# Side-chain recognition between a nanobody and a bacterial toxin

The target is a bacterial toxin, or possibly one domain of it: MEFEFDDAKSAANKIKHGISFDEAQAIWEDSAYLEIPAKTIDEPRNMIIGLIGNKHWSAVITYRDDRIRLISVRRSRIEEIELYESI

The starting nanobody, numbered sequentially along the chain, is: QWQLVESGGGLVQAGGSLRLSCTASGFSISKYIMGWYRQTAGNEREWVALIFAVGIAMYADSVKGRFTISRDNAKNTVYLQMNSLKPEDTAVYYCTAATRGSFRPGGKYYWGQGTPVTVSS

Here is the predicted structure of the unmutated complex.
């Protein structure tokens, strides 16, 4: 897997949500991660819900060729945790 | 054999309503993410709505507020209520059953054969 992101947005995400986009790549190490469609205003986006340790994180992404572009990452909301656990 | 059979498509004028149904046979929908996708000629299928086993629904922005997905596990059936239809909603509508891995790149879905919907001006 190859990732890309805006460095300034990653730093802002670390301040706001406690995780950088480098750290968030660990979500994809959760073999049970859930991928679902997300809001698609300008280009198709997906949400990834998965564990880092015992904490659920939700990442909004888009695919650029063979790369995953990270857009935002935050702790999962209760509804998103319910989706992850329901399967 | 596992099947999904869609029904309820047809011709309707803009502003009208249709209700699509999808009945599963050979398996229970109770553990699946059920959904509707649609496809116009020459384009890839696009998601329209999903409903999880726990009853949480998600919608594409283009249909939010107009379409409602629901499931009836006892009848092994999922529905799509389509209101305020627009010509842009014209497509073949496909029912799908999906699992955790289905939305990943290369993921597998169960698909119905589709029901055509035409919305005229």
């Amino acid at each position: 897997m190859e990732f890309e992101f805006d460095d300034a947005k990653s730093a802002a995400n670390k301040i706001k949500h406690g995780i950088s986009f480098d750290e968030a790549q660990a979500i994809w190490e959760d073999s049970a991660y859930l991928e679902i469609p997300a809001k698609t205003i300008d280009e198709p986006r997906n949400m990834i819900i998965g564990l880092i340790g015992n904490k659920h994180w939700s990442a909004v992404i888009t695919y650029r060729d063979d790369r995953i572009r990270l857009i935002s990452v935050r702790r999962s909301r209760i509804e998103e945790i319910e989706l992850y656990e329901s399967i | 054999q596992w099947q999904l059979v869609e029904s309820g498509g047809g011709l309707v004028q803009a502003g009208g309503s249709l209700r699509l149904s999808c009945t599963a046979s050979g398996f229970s929908i109770s553990k699946y993410i059920m959904g509707w996708y649609r496809q116009t000629a020459g384009n890839e299928r696009e998601w329209v709505a999903l409903i999880f086993a726990v009853g949480i629904a998600m919608y594409a922005d283009s249909v939010k507020g107009r379409f409602t997905i629901s499931r009836d596990n006892a009848k092994n059936t999922v529905y799509l209520q389509m209101n305020s239809l627009k010509p842009e909603d014209t497509a073949v509508y496909y029912c799908t059953a999906a699992t955790r891995g289905s939305f990943r790149p290369g993921g597998k879905y169960y698909w119905g054969q589709g029901t055509p919907v035409t919305v005229s001006s």

All structures and effects on binding described here are computed predictions, not measurements.

## CDR2 and CDR3 at the toxin's C-terminal end

The first mutant, p.Ile56Arg/p.Arg100Glu, is predicted to be unfavorable for binding. In the parent, meaning the best design so far, Ile56 of CDR2 rests against the toxin's helical Leu83. Arg100 of CDR3 hydrogen-bonds to the backbone of toxin Ala32 and Tyr84 and lies against Ala32 and Ile87, bridging segments far apart in sequence.

The mutant cannot be placed on the toxin with confidence. Glutamate cannot donate hydrogen bonds as arginine does, and a charge at position 56 may suit the toxin's leucine poorly, so either substitution could be responsible.

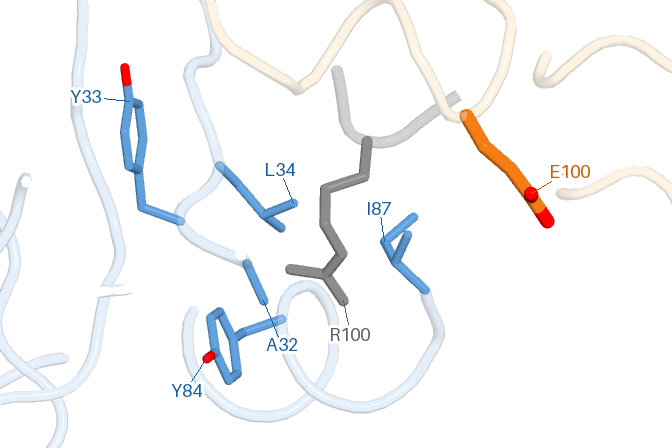
The p.Arg100Glu site, with the old side chain in gray, the new one in orange, and toxin Ala32, Tyr33, Leu34, Tyr84 and Ile87 in blue. Only one of the repeated predictions is pictured each time, with dashes for its possible hydrogen bonds; the discussion ignores those that don't recur across predictions.

By the model's reckoning, p.Val54Ile binds about as well as the parent. Valine and isoleucine at this CDR2 position both meet toxin Ser86. Each is nonpolar and beta-branched, and the extra carbon finds no new partner. The parent keeps its valine.

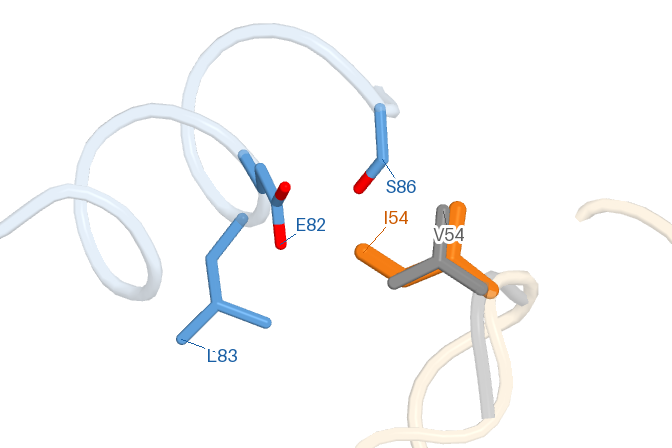
The p.Val54Ile substitution beside toxin Glu82, Leu83 and Ser86.

## The toxin strand from Glu35 to Pro37

Under p.Phe103Asn, predicted binding is worse. The parent's Phe103, in CDR3, lies over toxin Glu35 and Pro37, while the asparagine mutant has no reliable binding geometry. A small polar amide probably cannot replace a broad ring against the proline and the aliphatic stem of the glutamate.

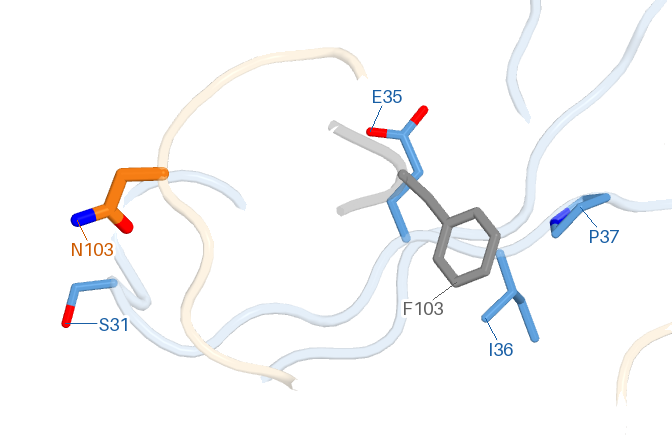
The p.Phe103Asn mutant laid onto the parent's pose, with toxin Ser31, Glu35, Ile36 and Pro37.

The pair p.Leu50Ile/p.Phe103Asp lowers modelled binding. Leu50 of CDR2 shares toxin Pro37 with the nanobody's Phe103 in the parent, but the mutant's contacts are uncertain. Aspartate removes the ring and would bring a negative charge near toxin Glu35. That is a plausible cause, although the altered branching at position 50 may also matter.

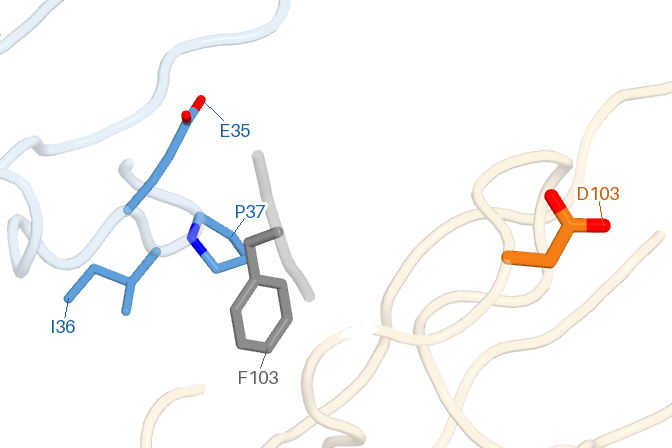
The p.Phe103Asp substitution superimposed on the parent's pose, near toxin Glu35, Ile36 and Pro37.

For p.Arg100Ile/p.Phe103Lys, the prediction is unfavorable, and no dependable complex emerges. Isoleucine has no side-chain donor for the backbone of toxin Ala32 and Tyr84, and lysine offers no flat face to the strand. With both CDR3 positions changed together, the loss cannot be divided between them.

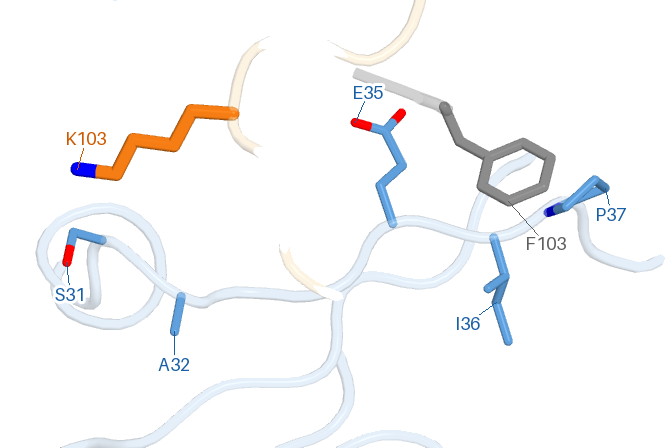
The p.Phe103Lys substitution on the parent's pose, with toxin Ser31, Ala32 and Glu35 to Pro37.

The model rates p.Leu50Val/p.Pro105Ile a weaker binder than the parent. Before substitution, Leu50 touches toxin Pro37 and Pro105 of CDR3 sits against toxin Tyr63, also a strand residue. Afterward, the nanobody's placement is unresolved. Valine may be too short to reach its partner, or the loss of proline may loosen the loop.

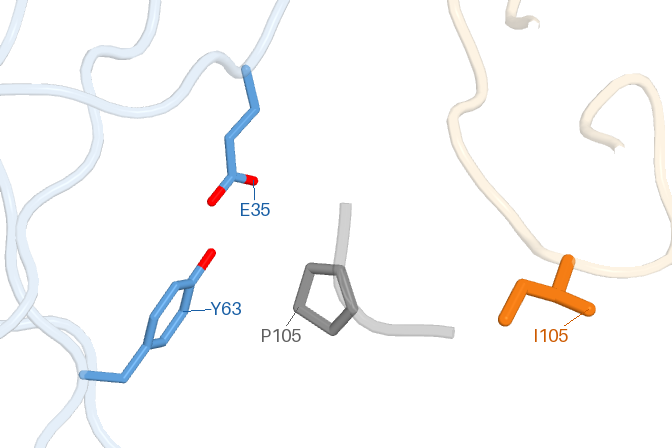
The p.Pro105Ile substitution overlaid on the parent's pose, beside toxin Glu35 and Tyr63.

With p.Phe103Leu, binding is expected to be worse. The ring's contacts with toxin Glu35 and Pro37 give way to an uncertain arrangement. Because leucine is also nonpolar, this single substitution suggests that hydrophobicity is not enough and that the size or flatness of the ring matters.

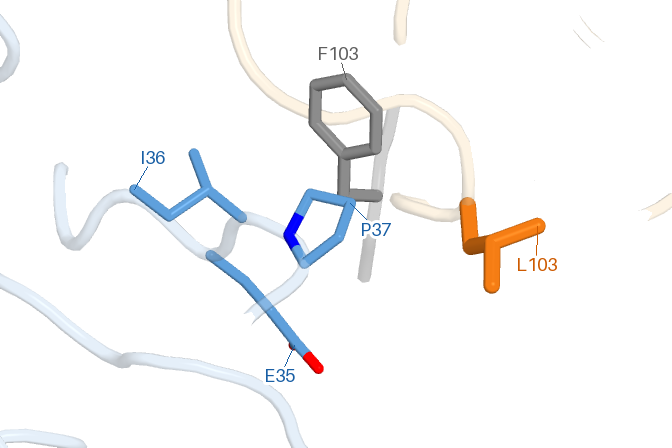
The p.Phe103Leu mutant laid onto the parent's pose, with toxin Glu35, Ile36 and Pro37.

Here p.Phe103Tyr keeps predicted binding about steady. Tyrosine stays against toxin Glu35, although the contact with Pro37 drops away. Its tolerance, where leucine and asparagine fall short, points to a preference for an aromatic ring. The hydroxyl brings no evident benefit, and phenylalanine is retained.

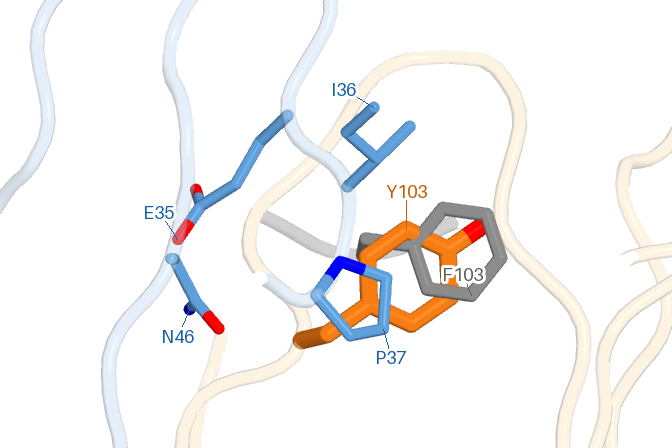
The p.Phe103Tyr substitution among toxin Glu35, Ile36, Pro37 and Asn46.

On its own, p.Phe103Lys is computed to be unfavorable. Lysine might seem a natural partner for toxin Glu35, but the mutant yields no trustworthy complex in which to see a salt bridge. Any attraction between the charges apparently fails to repay the loss of the ring. The starting nanobody remains the parent.

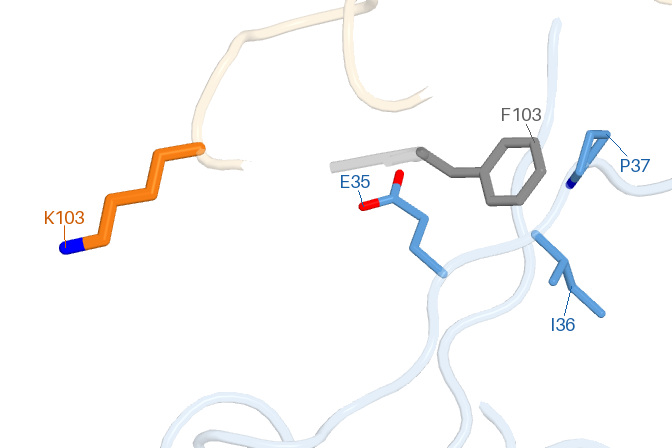
The p.Phe103Lys mutant superimposed on the parent's pose, near toxin Glu35, Ile36 and Pro37.

## Around toxin Ile87

In the model's estimate, p.Ala53Pro is a stronger binder than the parent. Ala53 in CDR2 has no consistent partner, whereas proline reaches Ile87, the last residue of the toxin sequence. The nanobody's Arg100 also gains a hydrogen bond to the backbone of that residue. Proline probably supplies nonpolar surface while restricting the loop to a suitable shape. This mutant becomes the parent.

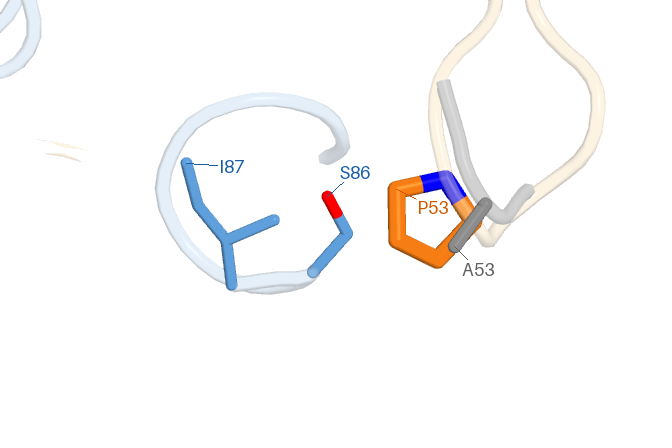
The p.Ala53Pro substitution beside toxin Ser86 and Ile87.

Under p.Ile33Phe/p.Arg100Phe, modelled binding is far worse. In the parent, Ile33 of CDR1 touches toxin Ile87, while Arg100 bonds to the backbone of toxin Ala32, Tyr84 and Ile87 and lies along the stretch from Ala32 to Leu34. The mutant finds no convincing position. Phenylalanine cannot make arginine's hydrogen bonds, and the added rings may crowd each other around toxin Ile87, though neither substitution is tested alone.

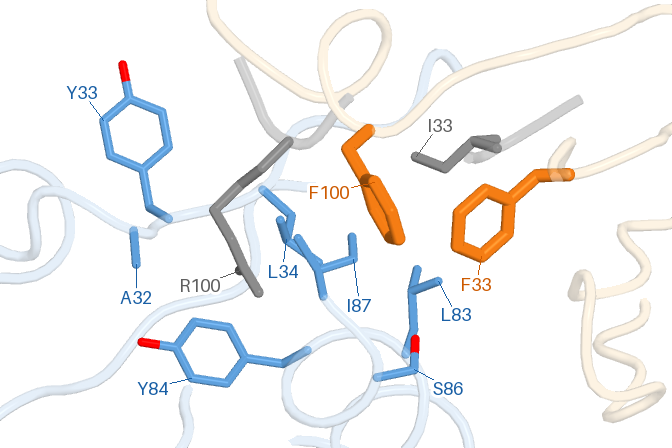
The p.Ile33Phe/p.Arg100Phe pair with toxin Ala32 to Leu34, Leu83, Tyr84, Ser86 and Ile87.

## Along the toxin from Ser31 to Pro37

The combination p.Tyr59Phe/p.Phe103Tyr leaves computed binding roughly unchanged. Position 59, in CDR2, makes no lasting contact with either ring. Tyr103 covers toxin Glu35 and Pro37 as phenylalanine does and adds Ile36, while the nanobody's Arg104 loses its hydrogen bond to the backbone of toxin Ser31. These shifts may offset each other or may simply be minor. Neither substitution is carried forward.

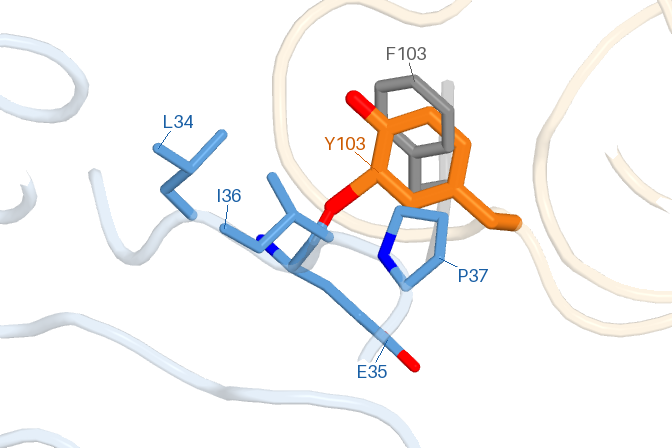
The p.Phe103Tyr substitution against toxin Leu34, Glu35, Ile36 and Pro37.

For p.Met58Leu/p.Gly101Phe, the predicted effect is favorable. Leucine at position 58 of CDR2 keeps methionine's contact with toxin Ile36. In CDR3, Gly101 has no regular partner, and its replacement only grazes toxin Ser31. Such modest changes do not explain the gain well. Both new residues are less flexible than the old ones, which may help, but neither can take the credit alone. Both pass into the parent.

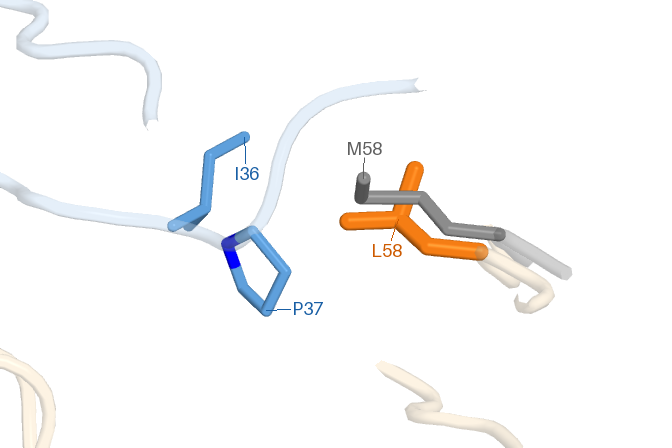
The p.Met58Leu substitution beside toxin Ile36 and Pro37.

The model judges p.Phe103Lys/p.Arg104Glu a far weaker binder than this parent. There, Phe103 meets toxin Glu35, and its CDR3 neighbor Arg104 hydrogen-bonds to the backbone of toxin Ser31 and Tyr33 while resting on Tyr33. The mutant has no well-defined placement. It combines a lysine that is unfavorable in the starting nanobody with a charge reversal that removes arginine's donors and may repel toxin Glu35.

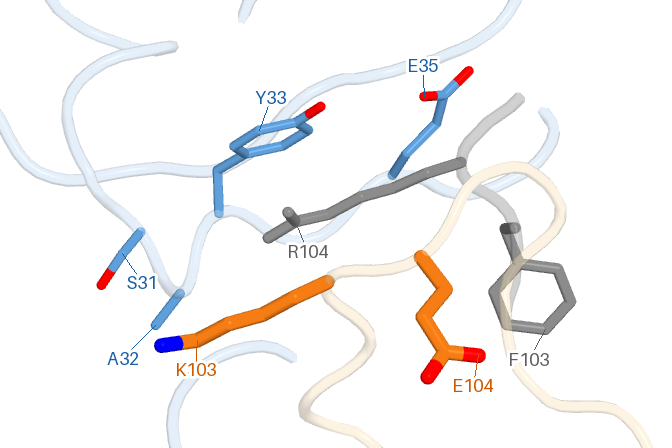
The p.Phe103Lys/p.Arg104Glu mutant laid onto the parent's pose, with toxin Ser31, Ala32, Tyr33 and Glu35.

With p.Phe101Asp, predicted binding is worse. The ring's glancing contact with toxin Ser31 disappears, and aspartate establishes nothing in its place. So light a contact hardly accounts for the result, and the added charge or a change in loop shape may contribute. Since aspartate has effects of its own, this does not establish that phenylalanine produced the earlier gain.

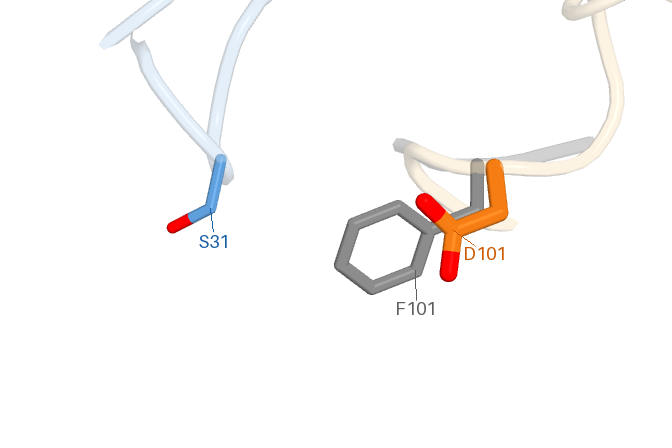
The p.Phe101Asp substitution near toxin Ser31.

## CDR3 at the toxin loop, and the interface rim

Here p.Arg104Ala/p.Pro105Met sharply lowers modelled binding. Methionine preserves proline's contact with toxin Tyr63. Alanine, however, only brushes toxin Tyr33, Glu35 and Tyr63, and the hydrogen bonds to the backbone of Ser31 and Tyr33 are gone. The contacts implicate the missing arginine, although a cost from replacing proline cannot be excluded.

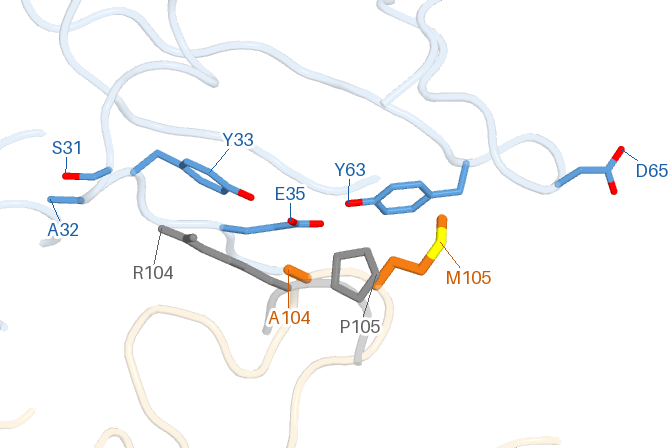
The p.Arg104Ala/p.Pro105Met pair with toxin Ser31 to Tyr33, Glu35, Tyr63 and Asp65.

The computed effect of p.Lys31Asn/p.Arg104Gly is unfavorable. In CDR1, asparagine loses the faint contact that Lys31 makes with toxin Ile87. Gly104 gives up arginine's hydrogen bonds and merely skims toxin Glu35 and Tyr63.

Other CDR3 residues gain contacts: Arg100 meets toxin Leu34 and forms a backbone-to-backbone hydrogen bond with toxin Glu35, and Phe101 settles against toxin Tyr33. This adjustment may cushion the loss, but the parent stands.

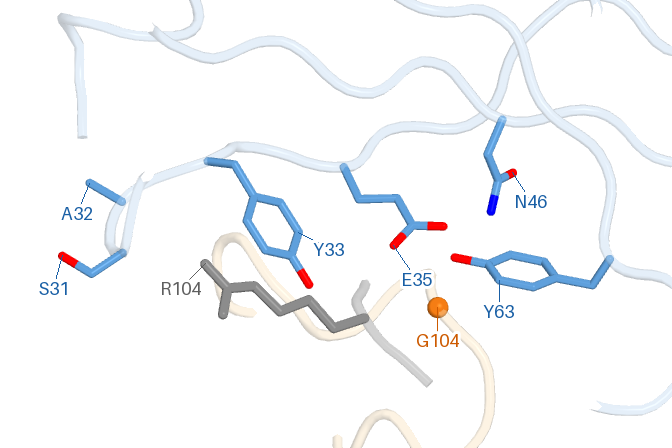
The p.Arg104Gly substitution with toxin Ser31 to Tyr33, Glu35, Asn46 and Tyr63.

By the model's reckoning, p.Lys31Ser/p.Tyr109Ile is a far stronger binder than the parent. The nanobody's new Ser31 touches toxin Ile87 only lightly, as lysine does, and position 109 in CDR3 has no persistent contact before or after. Elsewhere, Phe52 of CDR2 gains a contact with toxin Ile36. Direct contacts at the substituted sites leave the large improvement unexplained, though an indirect effect on how the loops sit is possible. The two substitutions are carried forward together.

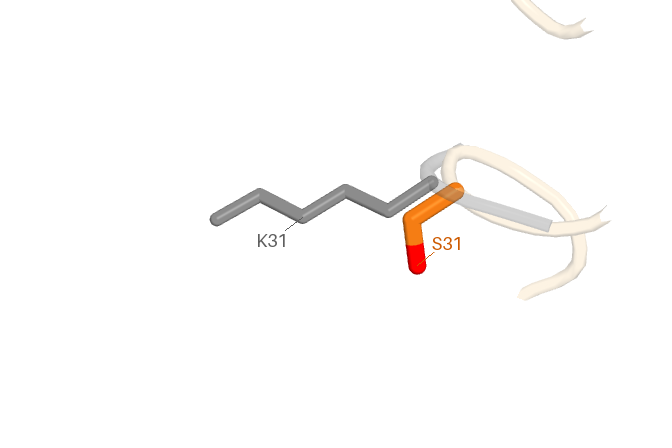
The nanobody's p.Lys31Ser substitution, with no toxin residue close enough to be drawn.

Under p.Arg104Thr, binding is predicted to be far worse. Threonine lies against toxin Glu35 but loses arginine's hydrogen bonds to the Ser31 and Tyr33 backbone, along with its packing on Tyr33. A new contact between the nanobody's Arg100 and toxin Leu34 does not compensate. This mutant isolates position 104 and suggests that a short polar side chain cannot stand in for arginine's reach and guanidinium group.

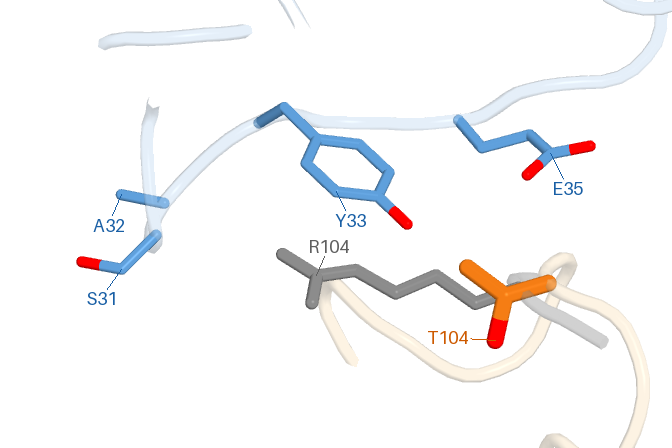
The p.Arg104Thr substitution beside toxin Ser31, Ala32, Tyr33 and Glu35.

## The interface as a whole

The best design is p.Lys31Ser/p.Ala53Pro/p.Met58Leu/p.Gly101Phe/p.Tyr109Ile. It is predicted to bind far better than the starting nanobody, and its interface is modelled with confidence.

Its sequence is: QWQLVESGGGLVQAGGSLRLSCTASGFSISSYIMGWYRQTAGNEREWVALIFPVGIALYADSVKGRFTISRDNAKNTVYLQMNSLKPEDTAVYYCTAATRFSFRPGGKIYWGQGTPVTVSS

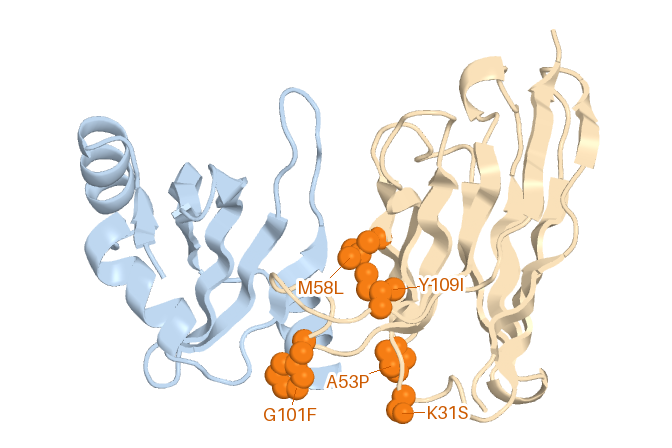
The whole final complex, with the toxin in pale blue, the nanobody in pale orange, and side chains that differ from the start as orange spheres.

The predictions favor a CDR3 that holds the toxin's backbone with arginines and covers its strand with an aromatic ring. Arg104 bonds to toxin Ser31 and Tyr33, and Arg100 bridges toxin Ala32 and Tyr84, although the evidence for Arg100 comes only from double mutants. Position 103 takes phenylalanine or tyrosine over toxin Glu35 and Pro37, while the nanobody's Pro105 meets toxin Tyr63.

Around these residues, the favored surface is nonpolar. The nanobody's Ile33, Phe52 and Pro53 gather at toxin Ile87, and proline at 53 is the only improvement traced to a single substitution. Its Phe52, Ile56 and, in the final complex, Leu58 meet toxin Leu83, while Leu50 and framework Trp47 cover toxin Pro37. Valine and isoleucine serve about equally at position 54. The nanobody's Leu58 with Phe101, and its Ser31 with Ile109, are supported as pairs.

The predictions argue against shortening or reversing the charge of either arginine, against aspartate at 101, and against every nonaromatic residue tried at 103, even a lysine whose charge appears to complement the toxin.